# Shaping a Minibinder Against PhnB

The target was PhnB, a bacterial protein, taken here as a sequence that may represent one domain: MSNDSTESAAGTGGTGGTDSTRTGIAPWLAVSDGQAAVDFYRAAFGAVELYRLDGEDGRPVVAQLAVDGAAFWIQDDPENSPTASMPHGSGGPVRMILTVADPDRLFGQAVAAGATTIAEVHEDHGWRVGRVADPSGHHWEISRQTGSDA

The starting design was a minibinder of 94 residues: GVRLRLHIKDKEVQRDMTSLIVKTIMSFEQMDSGENVSIEKVAENAVKSLDKIKEKYGKDPREDMIENLDRLAKASPKAKEFFGGVKKKVEESL

Predicted starting complex, target first:
């Protein structure tokens, strides 16, 4: 027994047998090169591999990565990555918002790892925010709420 | 983390098989995080999906699926119980 089981909020509703599904959202990103993308997310965001599914050549076809426990999937699918499908680095219709403790540091790490600057880190309506395009062309907004100034 | 070399002999079914494998991993992750997930229900859905792949392409993917489930089952004792349970149902559907 490895769990501390001292708090189970005993709900008085329900009699059991109810669906325990928890609603979640996780990105699935088409990337231009699976190995390069794994390397980038590890260097830029400190991502860890939860699952890595390789083809016969040993290169990743699909991977599940986590940044500080927040999971997302990537697929080696260059034809559908923003770099191939969206000219001039426009990033496509979806922007990832990555909320972190130190956006300046993580922004610098991402650029050093090969991201392109879209917007330098700056103050915006109580947020410290920057935006990068990763090597596959996906846009990441790297941010933290800073509105604690009284 | 878990690194798996996919075992899919026929490239034509690869996309659908990879999708099924990912969905099975997602079900394991739900169970491992403490959600109430029925291995029997997951296995029944996997068999139905394999039936659909066989109907769509005229090729039976069950042996490939069994091999991938065996590989996934090696990752941990919990993975062995979960993916082994799914494998048993797929074997029974042969």
């Amino acid at each position: 027994m490895s769990n501390d089981s001292t708090e189970s909020a005993a709900g008085t509703g329900g009699t059991g047998g109810t669906d325990s599904t928890r609603t979640g959202i996780a990105p699935w990103l088409a990337v231009s090169d699976g190995q390069a993308a794994v390397d980038f997310y590890r260097a830029a965001f400190g991502a860890v591999e939860l699952y890595r599914l390789d083809g016969e050549d040993g290169r990743p076809v699909v991977a599940q990565l986590a940044v500080d426990g927040a999971a997302f999937w990537i697929q080696d699918d260059p034809e559908n990555s923003p770099t191939a499908s969206m000219p001039h680095g426009s990033g496509g219709p979806v922007r990832m918002i990555l909320t972190v403790a130190d956006p300046d540091r993580l922004f610098g790490q991402a650029v050093a790892a090969g991201a392109t600057t879209i917007a330098e880190v700056h103050e915006d309506h109580g947020w410290r925010v920057g935006r990068v395009a990763d090597p596959s062309g996906h846009h990441w907004e790297i941010s933290r709420q800073t509105g604690s100034d009284a | 983390g878990v690194r798996l070399r996919l075992h899919i002999k026929d490239k034509e079914v690869q996309r659908d098989m990879t999708s099924l494998i990912v969905k099975t991993i997602m079900s394991f992750e739900q169970m491992d995080s403490g959600e109430n997930v029925s291995i029997e229900k997951v296995a029944e859905n996997a068999v139905k999906s394999l039936d659909k792949i066989k109907e769509k392409y005229g090729k039976d993917p069950r042996e490939d699926m069994i091999e991938n489930l065996d590989r996934l089952a090696k990752a941990s004792p919990k993975a062995k119980e979960f993916f082994g349970g799914v494998k048993k149902k797929v074997e029974e559907s042969l």

The site on PhnB centred on a strand running from Glu49 to Asp54 and the loop after it. Tyr51 and Leu53 formed a hydrophobic patch with Trp28, Val62 and Trp73, while Gln64 and a loop at Ser20, Thr21 and Arg22 offered polar groups. All structures and binding outcomes described here were computed, and none was measured.

In the starting model, the binder's first strand paired with the target strand through backbone hydrogen bonds from Val2, Leu4 and Leu6. Its first helix laid Val22 and Ile25 on the hydrophobic patch. Each new design made one or more swaps in the best binder so far, called the template.

## The first helix and the binder's periphery

The first design combined Thr18→Leu, Glu35→Asp and Asn36→Ser, and was predicted to bind more weakly than the start. Leu18 rested against target Leu53 and Val62, and the two loop positions kept their earlier contacts. However, binder Arg5 and Leu6 lost hydrogen bonds to the target backbone at Gly55 and Asp54. Looser strand pairing may have outweighed the gains, and the starting template was kept.

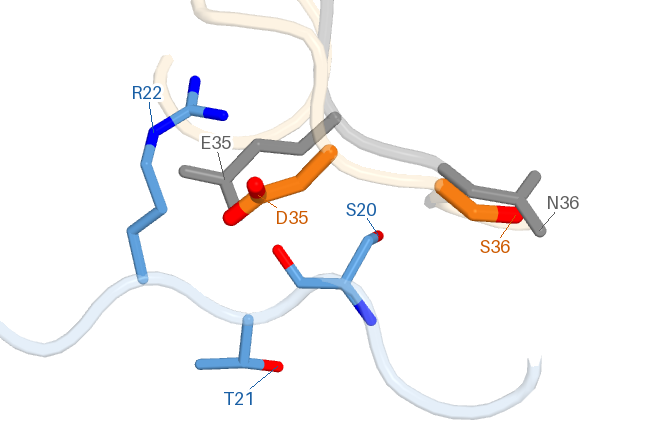
Glu35→Asp and Asn36→Ser near target Ser20, Thr21 and Arg22, with old side chains in gray, new ones in orange and target residues in blue. These views use one predicted model apiece and draw its polar contacts as dashes; some don't hold up in repeat predictions, and the text doesn't count them.

With Leu94→Gln alone, the binder was predicted to bind more tightly. Neither side chain at this terminal position made steady contact with PhnB, so there was no direct explanation. Elsewhere, binder Thr18 and Ile21 took over from Ile25 against target Leu53, and binder Leu72 reached target Tyr51, although binder Arg5 lost contacts. This design became the template.

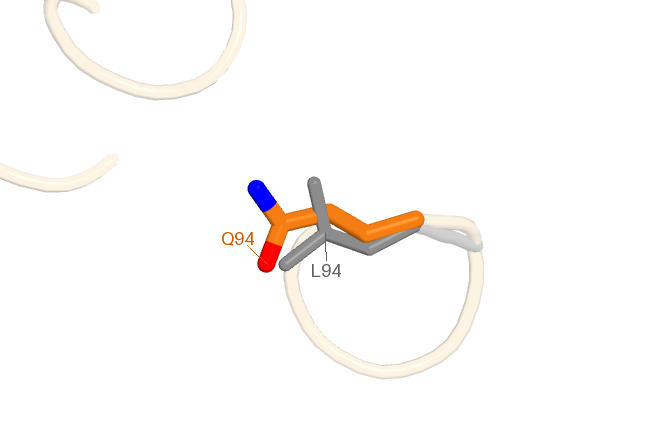
Leu94→Gln, with the old binder laid onto the new pose and no target residue near enough to draw.

Glu29→Gln left predicted binding about the same. Like the acid it replaced, the amide hydrogen-bonded to target Gln64, suggesting that this bond needed no charge. Gln29 also leaned on target Tyr51, but the binder shifted, and its Thr18 and Ile21 left target Leu53. The template did not change.

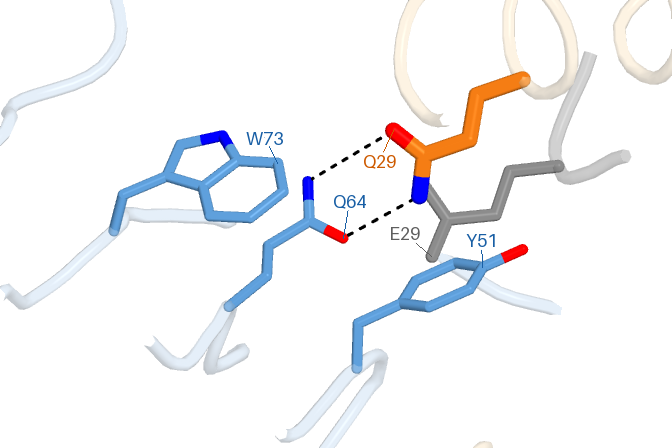
Glu29→Gln beside target Tyr51, Gln64 and Trp73.

## The paired strand and the aromatic patch

A design carrying Arg5→Gln, Met26→Arg and Glu29→Phe was predicted to bind far more weakly. It could not be placed reliably on PhnB. In the template, Arg5 only grazed the target, Met26 lay against target Glu7, and Glu29 bonded to target Gln64. Phenylalanine could not supply that hydrogen bond, which was one possible cause among the three swaps.

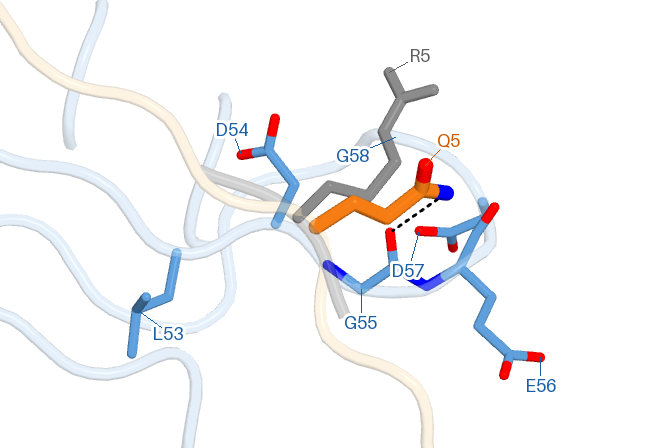
Arg5→Gln alongside the target segment from Leu53 to Gly58.

Val2→Arg, Met26→Val and Glu35→Gln together gave much weaker predicted binding, with no dependable model of the complex. Binder Val2 had sat against target Tyr51 while its backbone paired with target Leu50 and Arg52. A long, charged arginine may have fitted poorly there, though the other swaps also altered contacting residues.

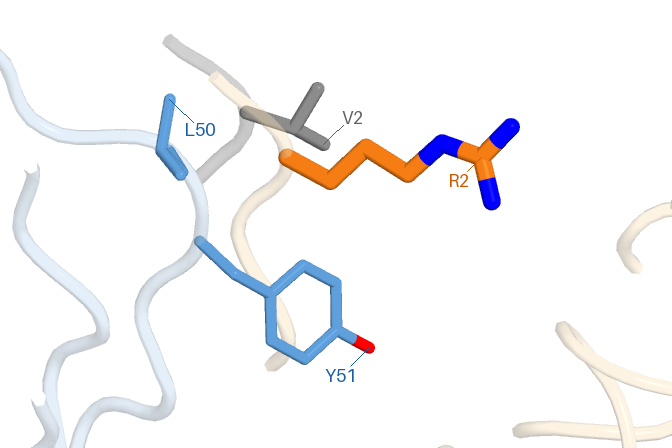
Val2→Arg next to target Leu50 and Tyr51.

After the single swap Val22→Gln, the binder was predicted to bind far more weakly. Its placement became uncertain, and here one residue was responsible. Valine had projected from the first helix onto target Trp28 and Trp73. Those rings probably favored a compact hydrocarbon over a longer amide, which is costly to bury without hydrogen-bonding partners.

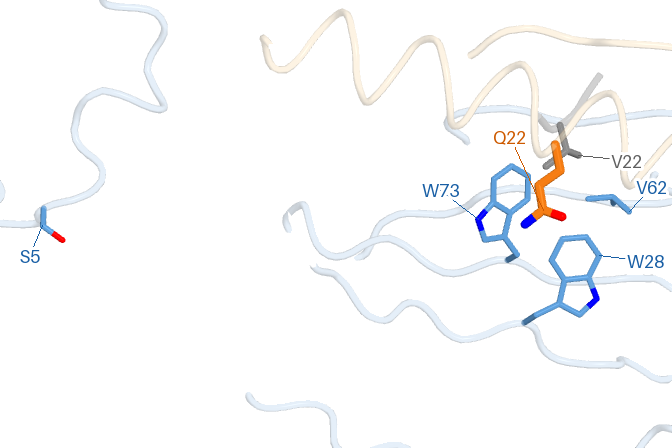
Val22→Gln among target Trp28, Val62 and Trp73.

The design with Arg3→Glu, Ile25→Leu and Glu35→Lys was predicted to bind much more weakly and had no well-defined position. Binder Arg3 had formed a salt bridge with target Glu49, which a glutamate could have repelled. Yet the design also reshaped the side chain facing target Tyr51 and Trp73, and put a positive charge near target Arg22.

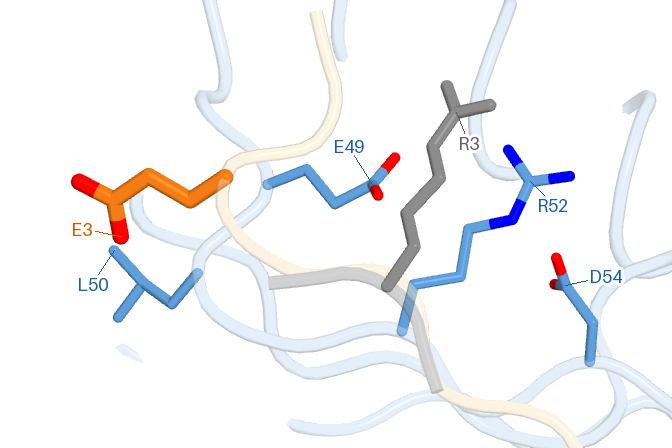
Arg3→Glu near target Glu49, Arg52 and Asp54, with the variant laid onto the template's pose.

At the same positions, Arg3→Ser, Ile25→Phe and Glu35→Ser weakened predicted binding sharply. No trustworthy complex emerged, even without a charge reversal. Serine could not preserve the salt bridge to target Glu49, and phenylalanine may have crowded target Tyr51 and Trp73, but these effects could not be separated.

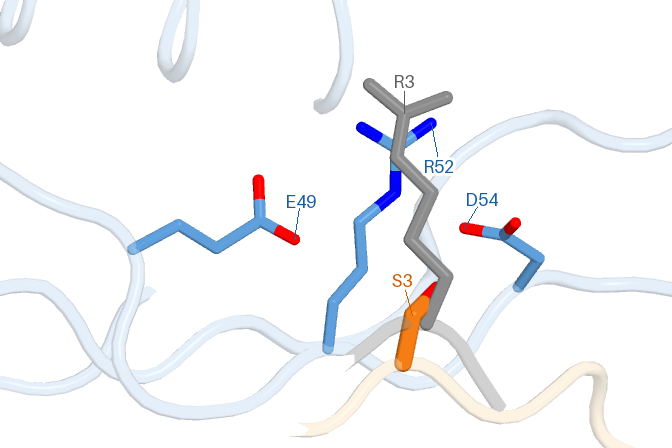
Arg3→Ser with target Glu49, Arg52 and Asp54.

Lys9→Tyr, Arg15→Ala and Ile25→Val produced a design predicted to bind more weakly. The contacts explained little: Tyr9 still met target Glu56, Val25 still met target Tyr51 and Trp73, and Ala15 gave up only a glancing touch on target Met1. Valine, one carbon smaller than isoleucine, may have covered the rings less fully.

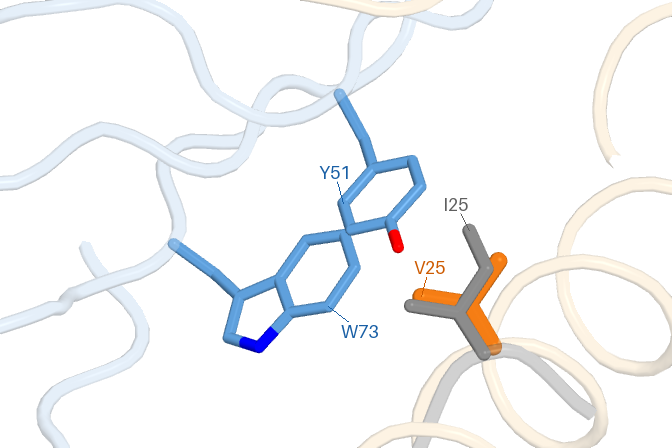
Ile25→Val against target Tyr51 and Trp73.

When Val2→Ala, Lys9→Gln and Ile25→Ala were combined, the binder was predicted to bind far more weakly. Its bound arrangement was unresolved. Binder Val2 and Ile25 had both touched target Tyr51, one from the strand and one from the helix, so trimming both plausibly removed much of the hydrophobic cover around that ring.

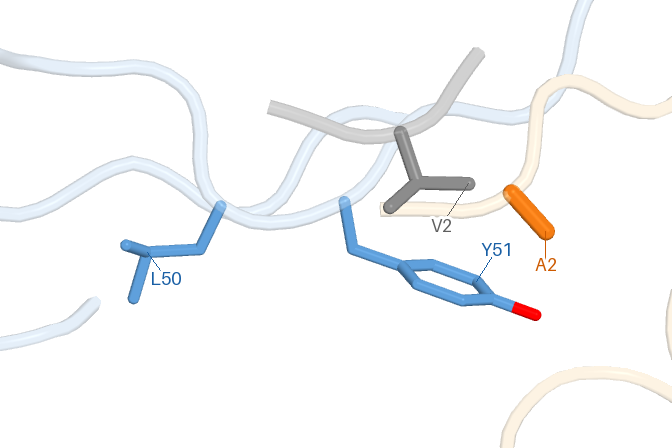
Val2→Ala beside target Leu50 and Tyr51.

Leu4→Trp, Arg15→Phe and Lys23→Asn brought a large drop in predicted binding and left no credible placement. Of the original residues, only Leu4 had been closely engaged, pairing with the backbone of target Arg52 and Asp54 and resting on target Leu53. A bulky indole in the middle of the paired strand was therefore the likeliest, though unproven, cause.

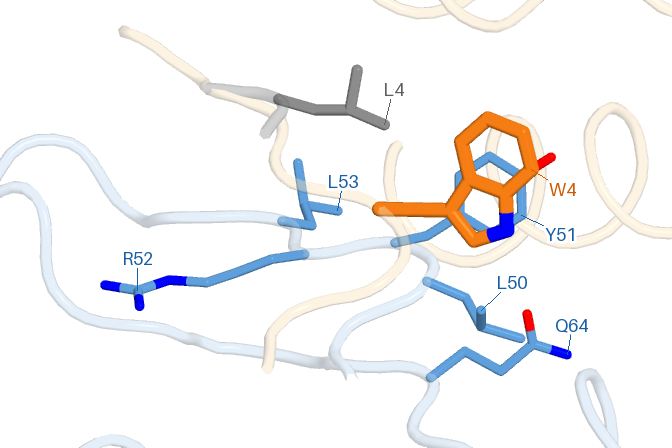
Leu4→Trp near target Tyr51, Arg52, Leu53 and Gln64, with the variant superimposed on the template's pose.

With Val2→Asp, Val22→Asn and Ile25→Val, the design was predicted to bind much more weakly. It could not be positioned with confidence. All three original side chains had touched the target's aromatic rings, and two were now polar or charged. The outcome was consistent with the earlier effect of glutamine at binder position 22.

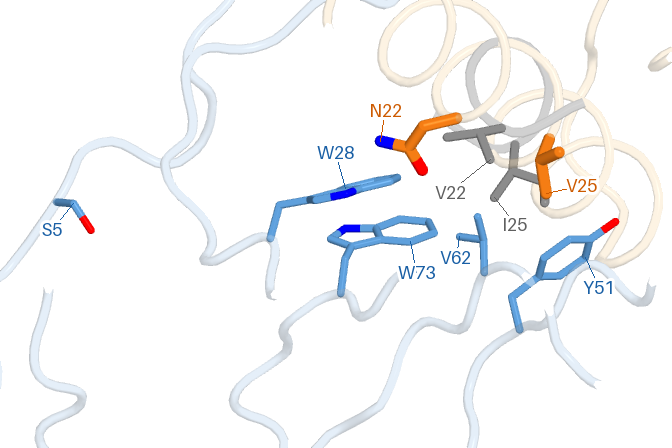
Val22→Asn and Ile25→Val among target Trp28, Tyr51, Val62 and Trp73.

The helix swaps Lys23→Asn, Ile25→Leu and Phe28→Trp yielded a binder predicted to bind far more weakly, with its location in doubt. In the template, Lys23 had no lasting target contact and Phe28 only brushed target Tyr51. Leucine's different branching at position 25, or tryptophan's bulk, may have disturbed the fit around that tyrosine.

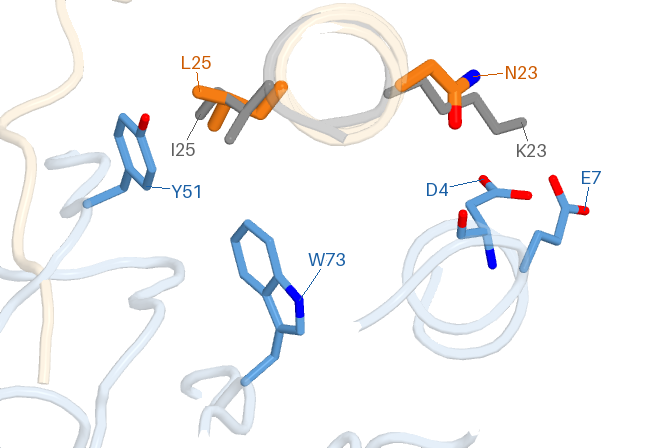
Ile25→Leu and Lys23→Asn with target Asp4, Glu7, Tyr51 and Trp73, the variant laid onto the template's pose.

For Leu4→Arg, Leu6→Phe and Phe28→Trp, predicted binding was much weaker, and the model was too uncertain to assign contacts. Both binder leucines had lain against target Leu53 while their backbones paired with the target. Adding charge at one and bulk at the other could have disrupted both roles, although Trp28 may also have contributed.

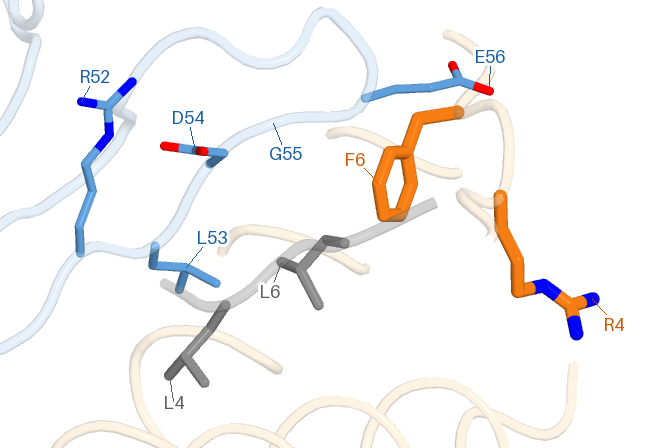
Leu6→Phe and Leu4→Arg along target Arg52 to Glu56, with the variant superimposed on the template's pose.

## The third helix and target Tyr51

A design with Lys23→Arg, Ala46→Val and Leu72→Met was predicted to bind far more weakly. The binder shifted, position 72 lost touch with target Tyr51, and binder Val2 lost both that ring and its backbone bonds to target Leu50 and Arg52. Binder positions 23 and 46 had no steady target contact before or after, so any effect of theirs was probably indirect, perhaps through the packing of the helices.

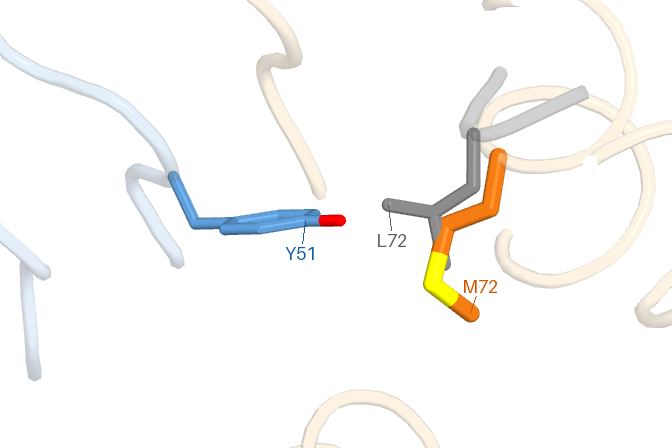
Leu72→Met and target Tyr51.

Leu6→Ala, Met26→Leu and Leu72→His greatly weakened predicted binding, leaving no reliable complex. Binder Leu6 and Leu72 had covered target Leu53 and Tyr51, respectively. A short alanine and a more polar histidine may have served those surfaces poorly, while the effect of replacing Met26 beside target Glu7 remained unknown.

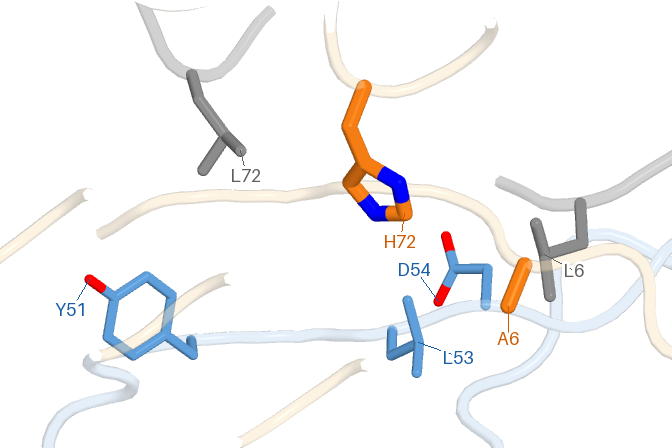
Leu6→Ala and Leu72→His near target Tyr51, Leu53 and Asp54.

Carrying Thr24→Val, Lys59→Gln and Leu72→Met, the next design was predicted to bind more tightly. Met72 kept the contact with target Tyr51, suggesting that methionine alone did not account for the earlier shift. Binder Arg5 regained its hydrogen bond to the backbone of target Gly55. Binder positions 24 and 59 made no steady contact, and no single swap could be credited. All three joined Gln94 in the new template.

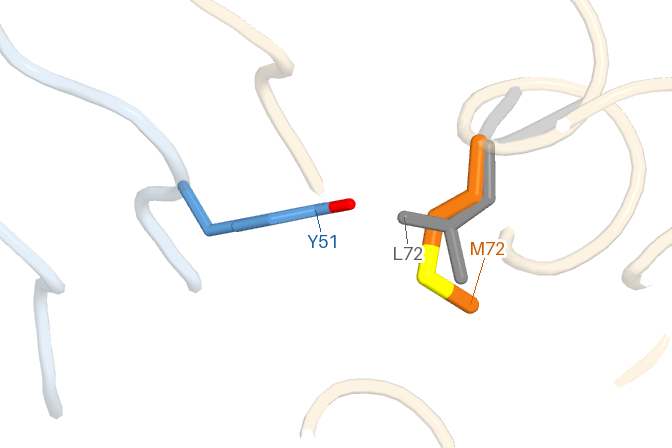
Leu72→Met shown with target Tyr51.

## The polar rim and the loop at target Arg22

Glu29→Gln, Glu35→Val and Ala75→Ser gave a design predicted to bind more tightly, and all three were kept. Gln29 preserved the bond to target Gln64, and Ser75 stayed off the interface. Binder Glu35 had touched target Thr21 and bonded to the backbone of target Arg22. Val35 instead lay along target Ser20, Thr21 and Arg22, while binder Gln30 took up a bond to that arginine's backbone. Since Glu29→Gln alone had been neutral in an earlier template, the rearranged loop contacts were a plausible, but not isolated, source of the gain.

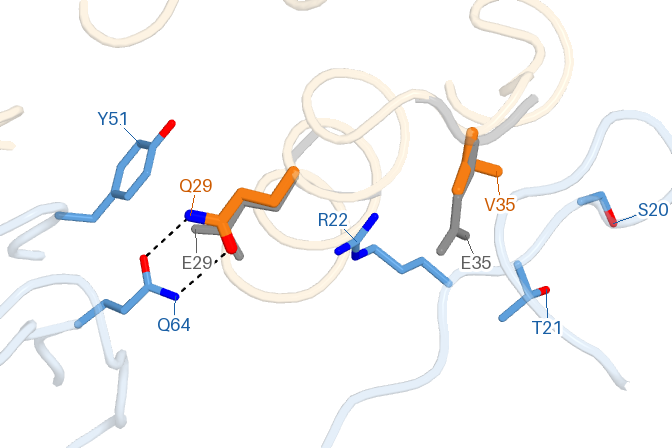
Glu35→Val and Glu29→Gln with target Ser20, Thr21, Arg22, Tyr51 and Gln64.

## The whole interface

This last design was the best overall and was predicted to bind far more tightly than the start. It carried Thr24→Val, Glu29→Gln, Glu35→Val, Lys59→Gln, Leu72→Met, Ala75→Ser and Leu94→Gln.

Its sequence was: GVRLRLHIKDKEVQRDMTSLIVKVIMSFQQMDSGVNVSIEKVAENAVKSLDKIKEKYGQDPREDMIENLDRMAKSSPKAKEFFGGVKKKVEESQ

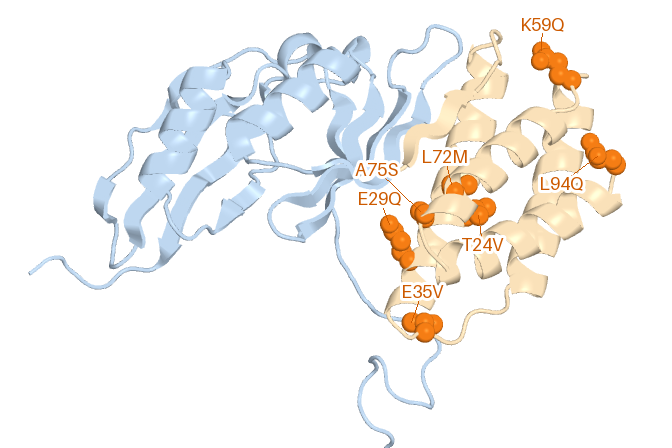
The final complex, with the target in pale blue, the binder in pale orange and side chains that differ from the start as orange spheres.

The predictions favored a binder that paired a strand with PhnB and covered the adjacent hydrophobic patch with a helix. On the binder's strand, this meant aliphatic Val2, Leu4 and Leu6 facing target Tyr51 and Leu53, with binder Arg3 reaching a target acid (Asp54 in the final model) and binder Arg5 bonding to the target loop's backbone. On the helix, it meant compact, nonpolar Val22 against target Trp28 and Trp73, the clearest single preference, and Ile25 against target Tyr51 and Trp73.

Around this core, the models accepted a hydrogen-bonding glutamate or glutamine at binder position 29 and leucine or methionine at 72, and the best design set Val35 and Gln30 against the target loop. The predictions argued against a polar residue at binder position 22. Less firmly, because the swaps came in groups, they also argued against replacing binder Arg3 or Ile25, and against charged, bulky or very small side chains at binder positions 2, 4 and 6.